A tyrosine on one of the target's helices stands between the binder's first and third helices, touching both. The target is a bacterial PD(D/E)XK endonuclease domain-containing protein, and the binder is an 81-residue minibinder. All structures and outcomes here are model predictions, so experiments might show otherwise.

Target: METKRTNKNNVGNAGEYYMAARLSAENFIATITLGRAERYDILAVSPKGRTVKISVKTRYDIKYSPNIFWLGKKDENKSDTDSYYAFVRLKEFKGEPDFWIVPASVVAKITKKSYKHRIEGESVRKETKRKDTTIRNFHLKKVPGYPGDREKQIEKYKGNIGLLK

Starting binder: HDDDDDDRVDSLIARWLRFVLRNQIPQLREIAKFVKNPGDRFRIRRELDSIRRELDSLPPDSSLADLEVLRRKLRKVAREF

Modelled complex:
Amino acid sequence: METKRTNKNNVGNAGEYYMAARLSAENFIATITLGRAERYDILAVSPKGRTVKISVKTRYDIKYSPNIFWLGKKDENKSDTDSYYAFVRLKEFKGEPDFWIVPASVVAKITKKSYKHRIEGESVRKETKRKDTTIRNFHLKKVPGYPGDREKQIEKYKGNIGLLK
Amino acid sequence: HDDDDDDRVDSLIARWLRFVLRNQIPQLREIAKFVKNPGDRFRIRRELDSIRRELDSLPPDSSLADLEVLRRKLRKVAREF
């Protein structure tokens, strides 16, 4: 008998399974941790023997902020050179997922600048936003009012499993 | 999304997970050759072979839940490396 499932649980797991499959197709040994005790979702060993730690962030929707990923305060402090994020857009399973492989140091730098800009530029009050001190946003596209071309800035990370080798 | 879309989504996720499991087991089995303790090496090899047989016995349309059981077993083995 099918028990009730939440789309958020399936979405999170789906991105991890997709990334593990993509890595496996490139001959990585990709172990999905799913554990609360670890600061990453995938531990992967490249064909060249390099070990990397990957945090997977997943978006399901096409319509509702499909280009924004929510991060925690802990994500802005990752700086080790073997840590990466995989940002996955599932696109409601209506096509091949998109993904970006981004070094953790780059994500930390971008999220710190984006958070500082948001806090200084406007006040945002939402029902769940008491934790603005703990929530960070990572944008795939232009951030309103924020200078720079985010799409161009992250273009080199799109689909780039080569960064992990 | 209705129930039909959820079943389709679960089937797609299951296919990805089955692919991961099918590839990961032989990779871990190859690495197990370098486990120094002979008793641990033998036990790990048996567990990997058992997981492989369970995976091979699952029908192609097996539920995501069934595959998740195997993923968790493989995860426990992988932690020993």

Each step changes the incumbent, the best design so far.

## Step 1: I13L

The I13L substitution reduces predicted affinity. The binder's Ile13 packs against the target's Ala14, Tyr17 and Phe93, while the variant has no reliable pose. Leucine is equally large and greasy but branches farther out, so shape probably matters here.

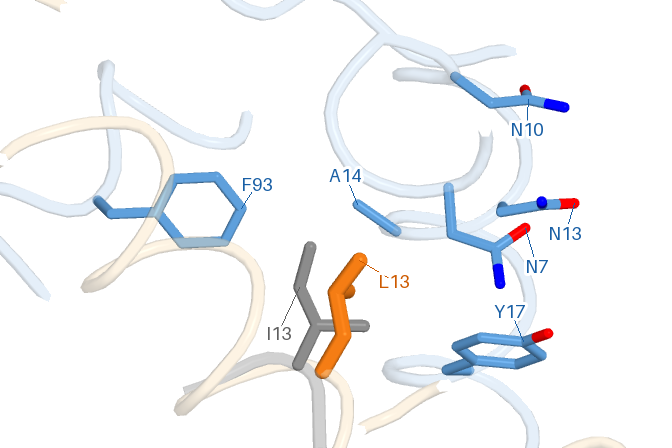
I13L near the target's Ala14, Tyr17 and Phe93, with the old side chain gray, the new one orange and target residues blue. Dashes in these pictures mark polar contacts in a single prediction; the text goes by what most predictions agree on, which may be fewer bonds.

## Step 2: W16Y+L17R+R71V

The predicted outcome for W16Y+L17R+R71V is a large loss. All three original residues touch the target's Tyr17, and the binder's Trp16 also reaches Tyr18, Leu90, Phe93 and Pro97. Without a dependable pose, the blame cannot be divided.

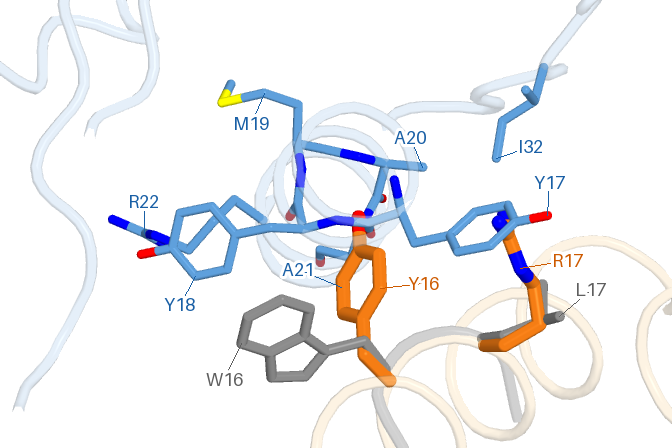
W16Y+L17R laid onto the earlier pose, near the target's Tyr17 and Tyr18.

## Step 3: R8K+L12F

With R8K+L12F, the binder is expected to bind less avidly. Its Arg8 hydrogen-bonds to the backbone of the target's Phe93, which its Leu12 rests against. Lysine's shorter reach or phenylalanine's bulk could disturb this, but the new pose is uncertain.

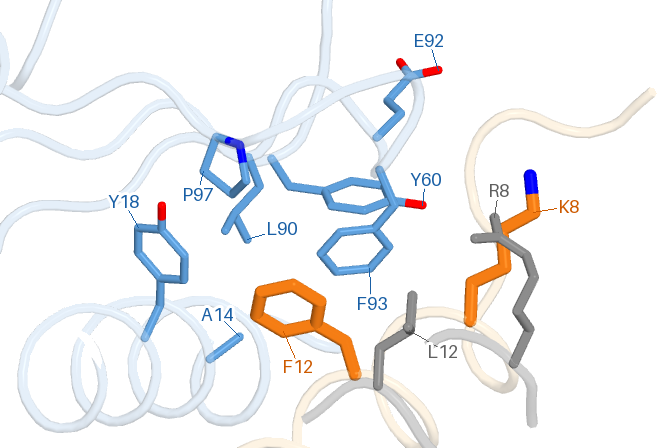
R8K+L12F near the target's Glu92 and Phe93.

## Step 4: R71E

Once R71E is introduced, predicted binding is about the same. The binder's Arg71 lies against the target's Tyr17 and Leu34, whereas glutamate only grazes Tyr17 and Ile32. Positive charge seems unnecessary here.

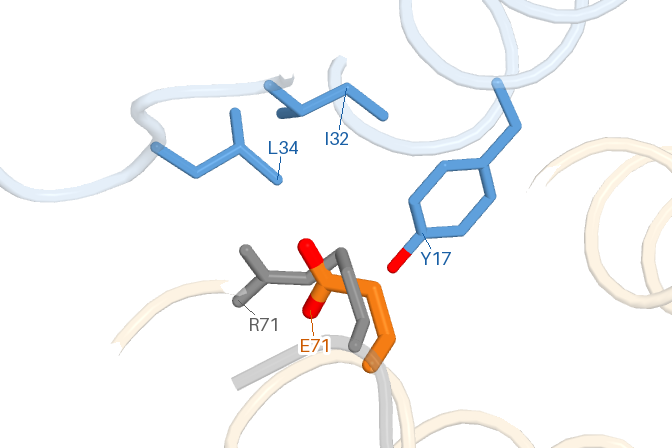
R71E beside the target's Tyr17, Ile32 and Leu34.

## Step 5: L17Y+F19R

With L17Y+F19R, computed affinity falls sharply and no clear pose emerges. The binder's Leu17 meets the target's Tyr17, and its Phe19 covers Ala21, Ser24 and Ala25. Those small, uncharged residues may suit arginine poorly, though neither change is isolated.

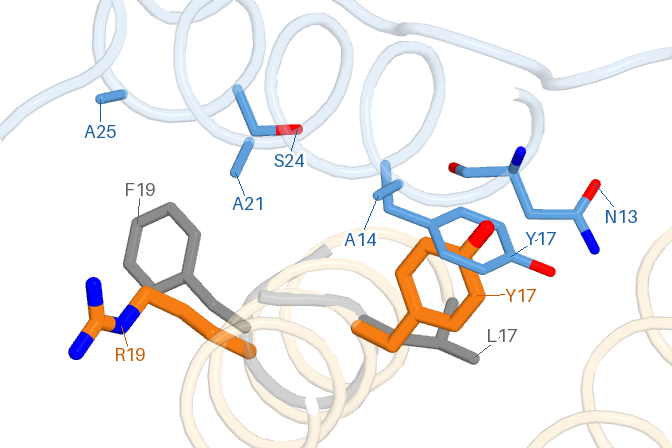
L17Y+F19R laid onto the earlier pose, near the target's Tyr17, Ala21 and Ala25.

## Step 6: L12V+F19H+R75Q

The L12V+F19H+R75Q combination is roughly neutral for predicted affinity. Valine keeps leucine's contact with the target's Phe93, and histidine still covers Ala21 and Ser24, though not Ala25. Glutamine trades arginine's hydrogen bond to the target's Thr33 backbone for packing on Leu34. These positions appear adaptable.

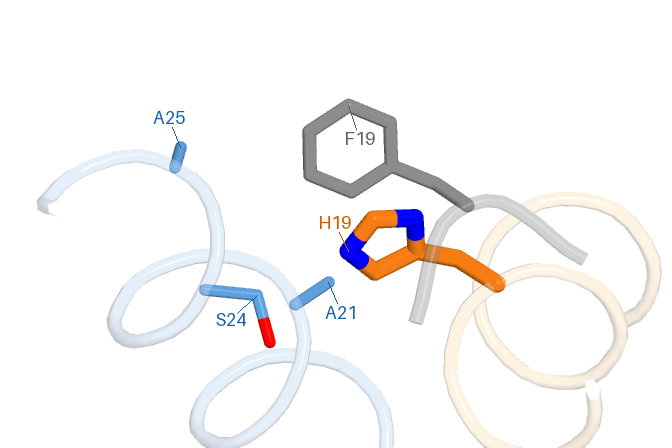
F19H beside the target's Ala21, Ser24 and Ala25.

## Step 7: L28P+L64F

The modelled result for L28P+L64F is a heavy loss, with no trustworthy pose. The binder's Leu28 has no steady target contact, and its Leu64 just brushes the target's Tyr17. Contacts explain little, but proline may disrupt the first helix.

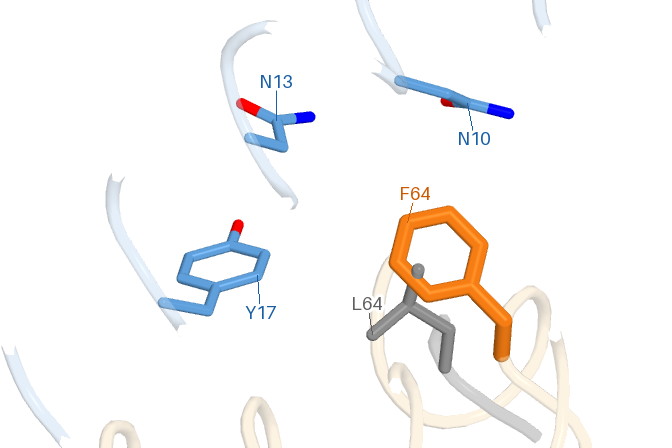
L64F near the target's Asn10, Asn13 and Tyr17.

## Step 8: W16K+Q24M+A78H

With W16K+Q24M+A78H, the binder is predicted to bind far less avidly and cannot be placed reliably. Lysine removes the ring lying among the target's Tyr17, Tyr18 and Phe93. Methionine cannot repeat glutamine's hydrogen bonds to the target's Ala30 backbone and Thr31, and histidine adds bulk near Thr31. Any could contribute.

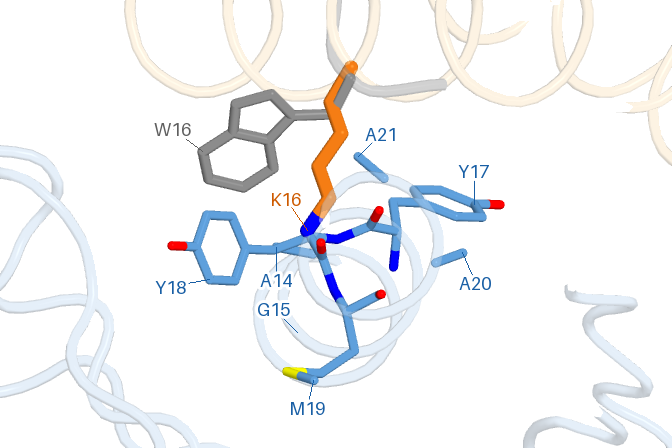
W16K laid onto the earlier pose, near the target's Ala14, Tyr17 and Tyr18.

## Step 9: V20F

Once V20F is introduced, the design becomes a much tighter binder in the model, and the new incumbent. Valine touches the target's Ala20 and Ala21, while phenylalanine extends from Ala20 to the strand residues Ala30 and Ile32. The ring probably fills hydrophobic space that valine leaves empty. The binder's Asn23 also gains a hydrogen bond to the target's Ser24.

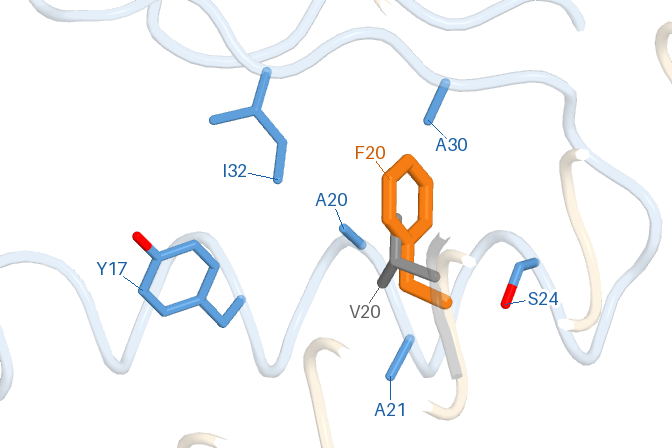
V20F among the target's Ala20, Ala30 and Ile32.

## Step 10: R8M+Q27L+R72I

With R8M+Q27L+R72I, predicted affinity drops steeply and the pose becomes unclear. The binder's Arg8 and Gln27 hydrogen-bond to the target's Phe93 backbone and Asn27 respectively, which greasy replacements cannot do. Its Arg72 has no lasting contact. The lost polarity is a plausible cause.

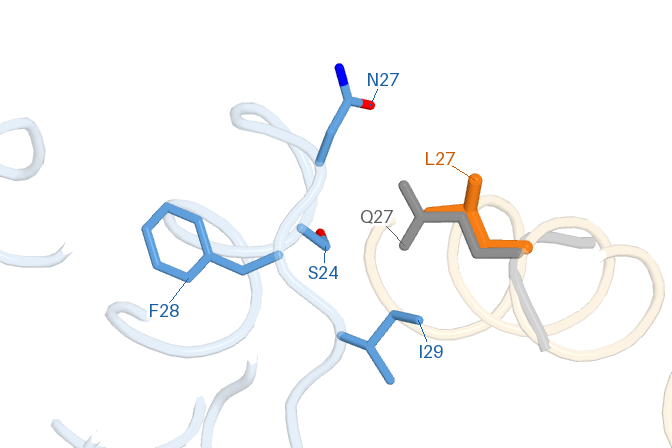
Q27L laid onto the earlier pose, near the target's Asn27, Phe28 and Ile29.

## Step 11: I13F+R71L

The I13F+R71L pair greatly reduces predicted affinity, leaving no credible pose. The binder's Ile13 nestles among the target's Asn10, Ala14, Tyr17 and Phe93, where a ring may not fit. Leucine also forfeits arginine's hydrogen bond to the target's Ile32 backbone.

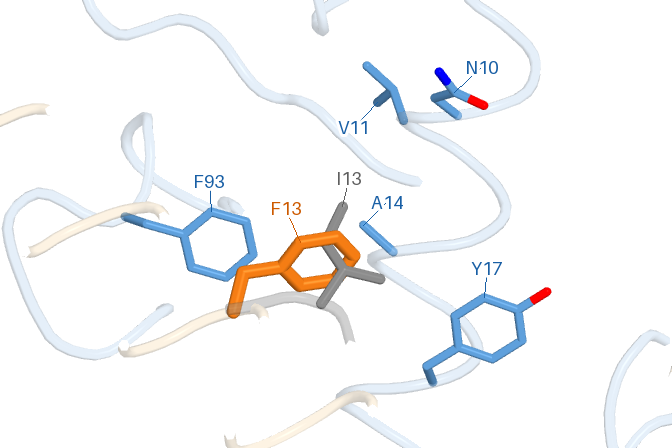
I13F near the target's Asn10, Ala14, Tyr17 and Phe93.

## Step 12: L17Y+F20L+N23R

The computed outcome for L17Y+F20L+N23R is a large loss, with the pose unresolved. The changes enlarge the residue facing the target's Tyr17, remove the ring on Ala30 and Ile32, and replace Ser24's hydrogen-bond partner. Step 9 makes the missing ring a suspect, but L17Y also features in step 5's loss.

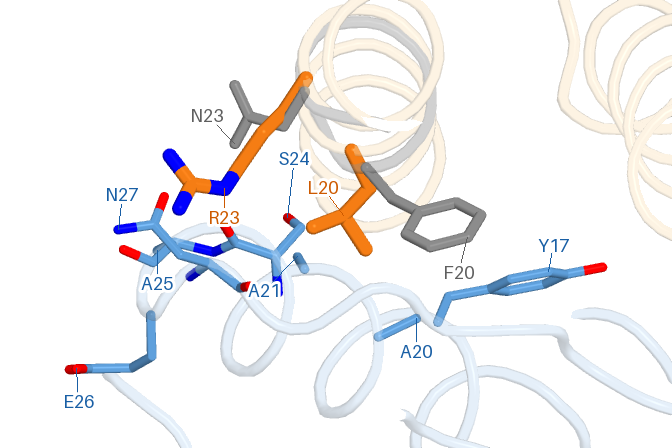
F20L+N23R laid onto the earlier pose, near the target's Ala20, Ala21 and Ser24.

## Step 13: L12Q+Q24H

With L12Q+Q24H, the binder is expected to bind more avidly, and both changes carry forward. The new Gln12 keeps leucine's contact with the target's Phe93. The new His24 merely skims the target's Ile29 and Ala30, giving up glutamine's backbone hydrogen bonds. Meanwhile, the binder's Gln27 and Arg71 gain hydrogen bonds to the target's Phe28 backbone and Tyr17 respectively. That rearrangement may help, but neither change can claim the credit.

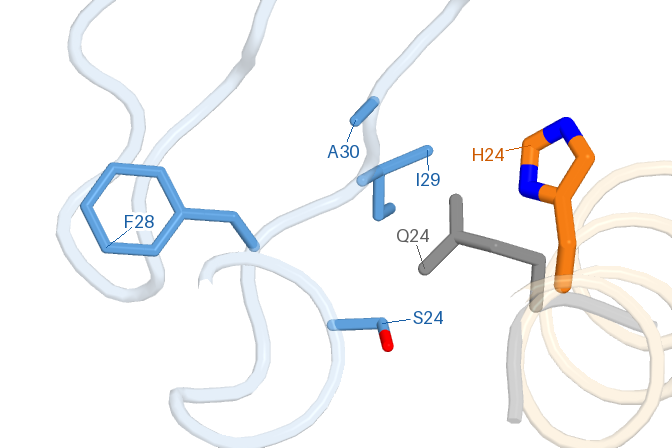
Q24H beside the target's Phe28, Ile29 and Ala30.

## Step 14: V9I+Q27N

Once V9I+Q27N is introduced, the design becomes a weaker binder in the model. Isoleucine adds the target's Tyr60 to valine's Phe93 contact, and asparagine keeps glutamine's contacts with Phe28 and Ile29. The cost may lie elsewhere, as the binder's Arg71 leaves the target's Tyr17 and its Arg8 stops packing on Phe93.

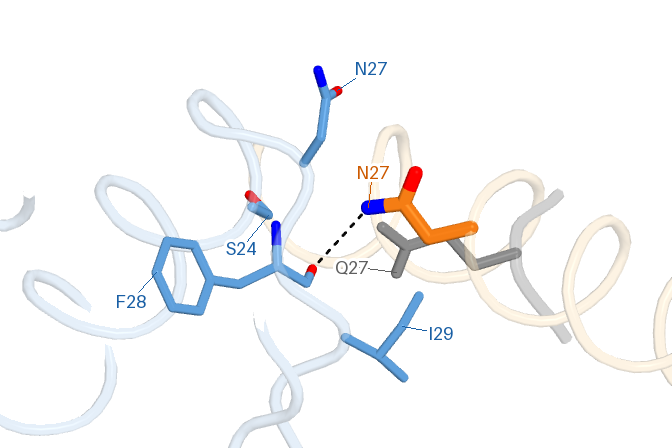
Q27N beside the target's Ser24, Phe28 and Ile29.

## Step 15: I13L+Q27N+E30R

With I13L+Q27N+E30R, predicted affinity falls a long way. Leucine exchanges the target's Phe93 for Asn13, and the binder's Arg8 loses Phe93 too. Asparagine adds a hydrogen bond to the target's Ser24 backbone, and arginine, replacing a glutamate without steady contacts, bonds to the target's Asn27 backbone. Step 1 casts suspicion on I13L.

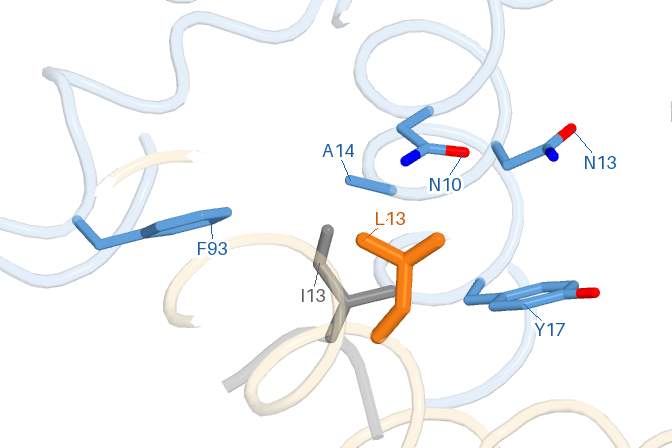
I13L among the target's Asn10, Asn13, Ala14 and Tyr17.

## Step 16: W16Y+Q27N+E30R

The W16Y+Q27N+E30R combination enhances predicted affinity and becomes the incumbent. Tyrosine keeps tryptophan's contacts with the target's Ala14, Tyr17, Tyr18 and Phe93 but gives up Leu90 and Pro97. The binder's Asn27 bonds to the target's Ser24 and Phe28 backbone, while its Arg30 hardly reaches the target.

Credit belongs to the set. Since step 15 shares Q27N+E30R, the contrast further implicates I13L there. The binder's Ile13 also loses the target's Phe93 here, so that contact alone is unlikely to explain leucine's trouble.

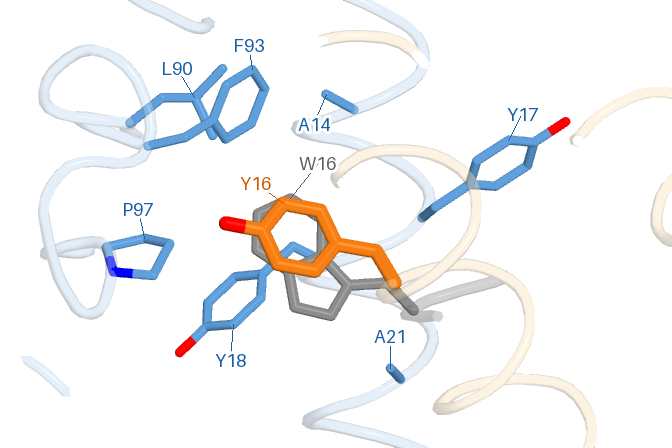
W16Y among the target's Ala14, Tyr17, Tyr18 and Phe93.

## Step 17: N23W

The predicted outcome for N23W is a wash, so the incumbent stays. Tryptophan lies on the target's Ser24 and Ala25, just as asparagine does. Its extra bulk finds no new partner.

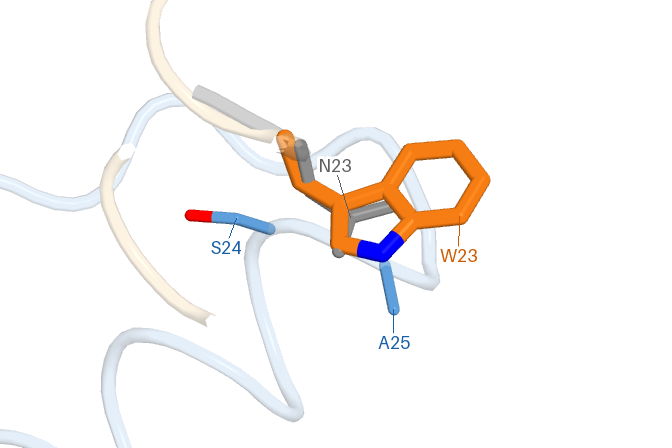
N23W beside the target's Ser24 and Ala25.

## Step 18: V9I

With V9I, the binder is expected to bind much as before, and valine stays. Isoleucine again reaches the target's Tyr60 alongside Phe93, but the binder's Arg8 loses its hydrogen bond to the target's Glu92 backbone. The effects may cancel.

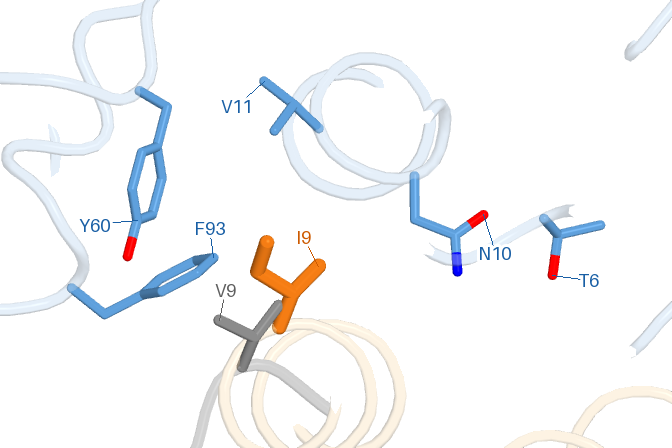
V9I near the target's Tyr60 and Phe93.

## What this target wants

The best design comes from step 16 and carries L12Q+W16Y+V20F+Q24H+Q27N+E30R. Its predicted binding is far better than the start's, with a confidently modelled interface.

Final binder: HDDDDDDRVDSQIARYLRFFLRNHIPNLRRIAKFVKNPGDRFRIRRELDSIRRELDSLPPDSSLADLEVLRRKLRKVAREF

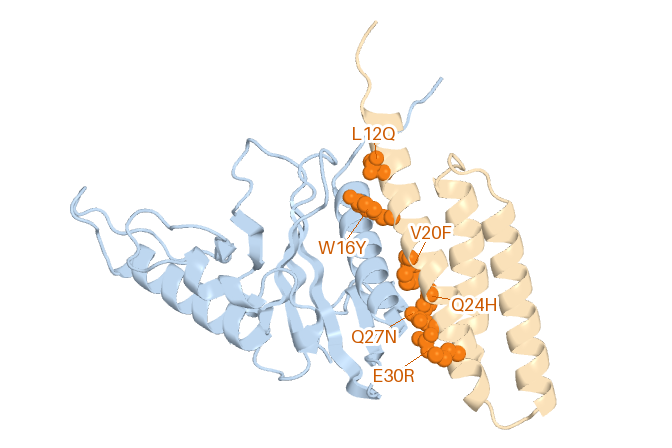
The final complex, with the target pale blue, the binder pale orange and side chains that differ from the start as orange spheres.

The predictions favor a hydrophobic face on the binder's first helix. The clearest preference is phenylalanine at position 20, over the target's Ala20. Isoleucine suits position 13, beside the target's Ala14 and Tyr17, and an aromatic ring suits position 16, against Tyr17, Tyr18 and Phe93. Leucine at position 17 also covers the target's Tyr17.

At the edges, the favored designs keep side chains that can hydrogen-bond to target backbone: arginine at binder position 8, and glutamine or asparagine at 27. Binder positions 9, 12, 23, 71 and 75 allow some variety, and 19 accepts histidine as well as phenylalanine.

The predictions argue against leucine at binder position 13 and extra bulk added to 23 for its own sake. On the weaker evidence of combined changes, they also discourage phenylalanine at 13, lysine at 16, tyrosine at 17, arginine at 19, greasy replacements at 8 and 27, and proline within the first helix.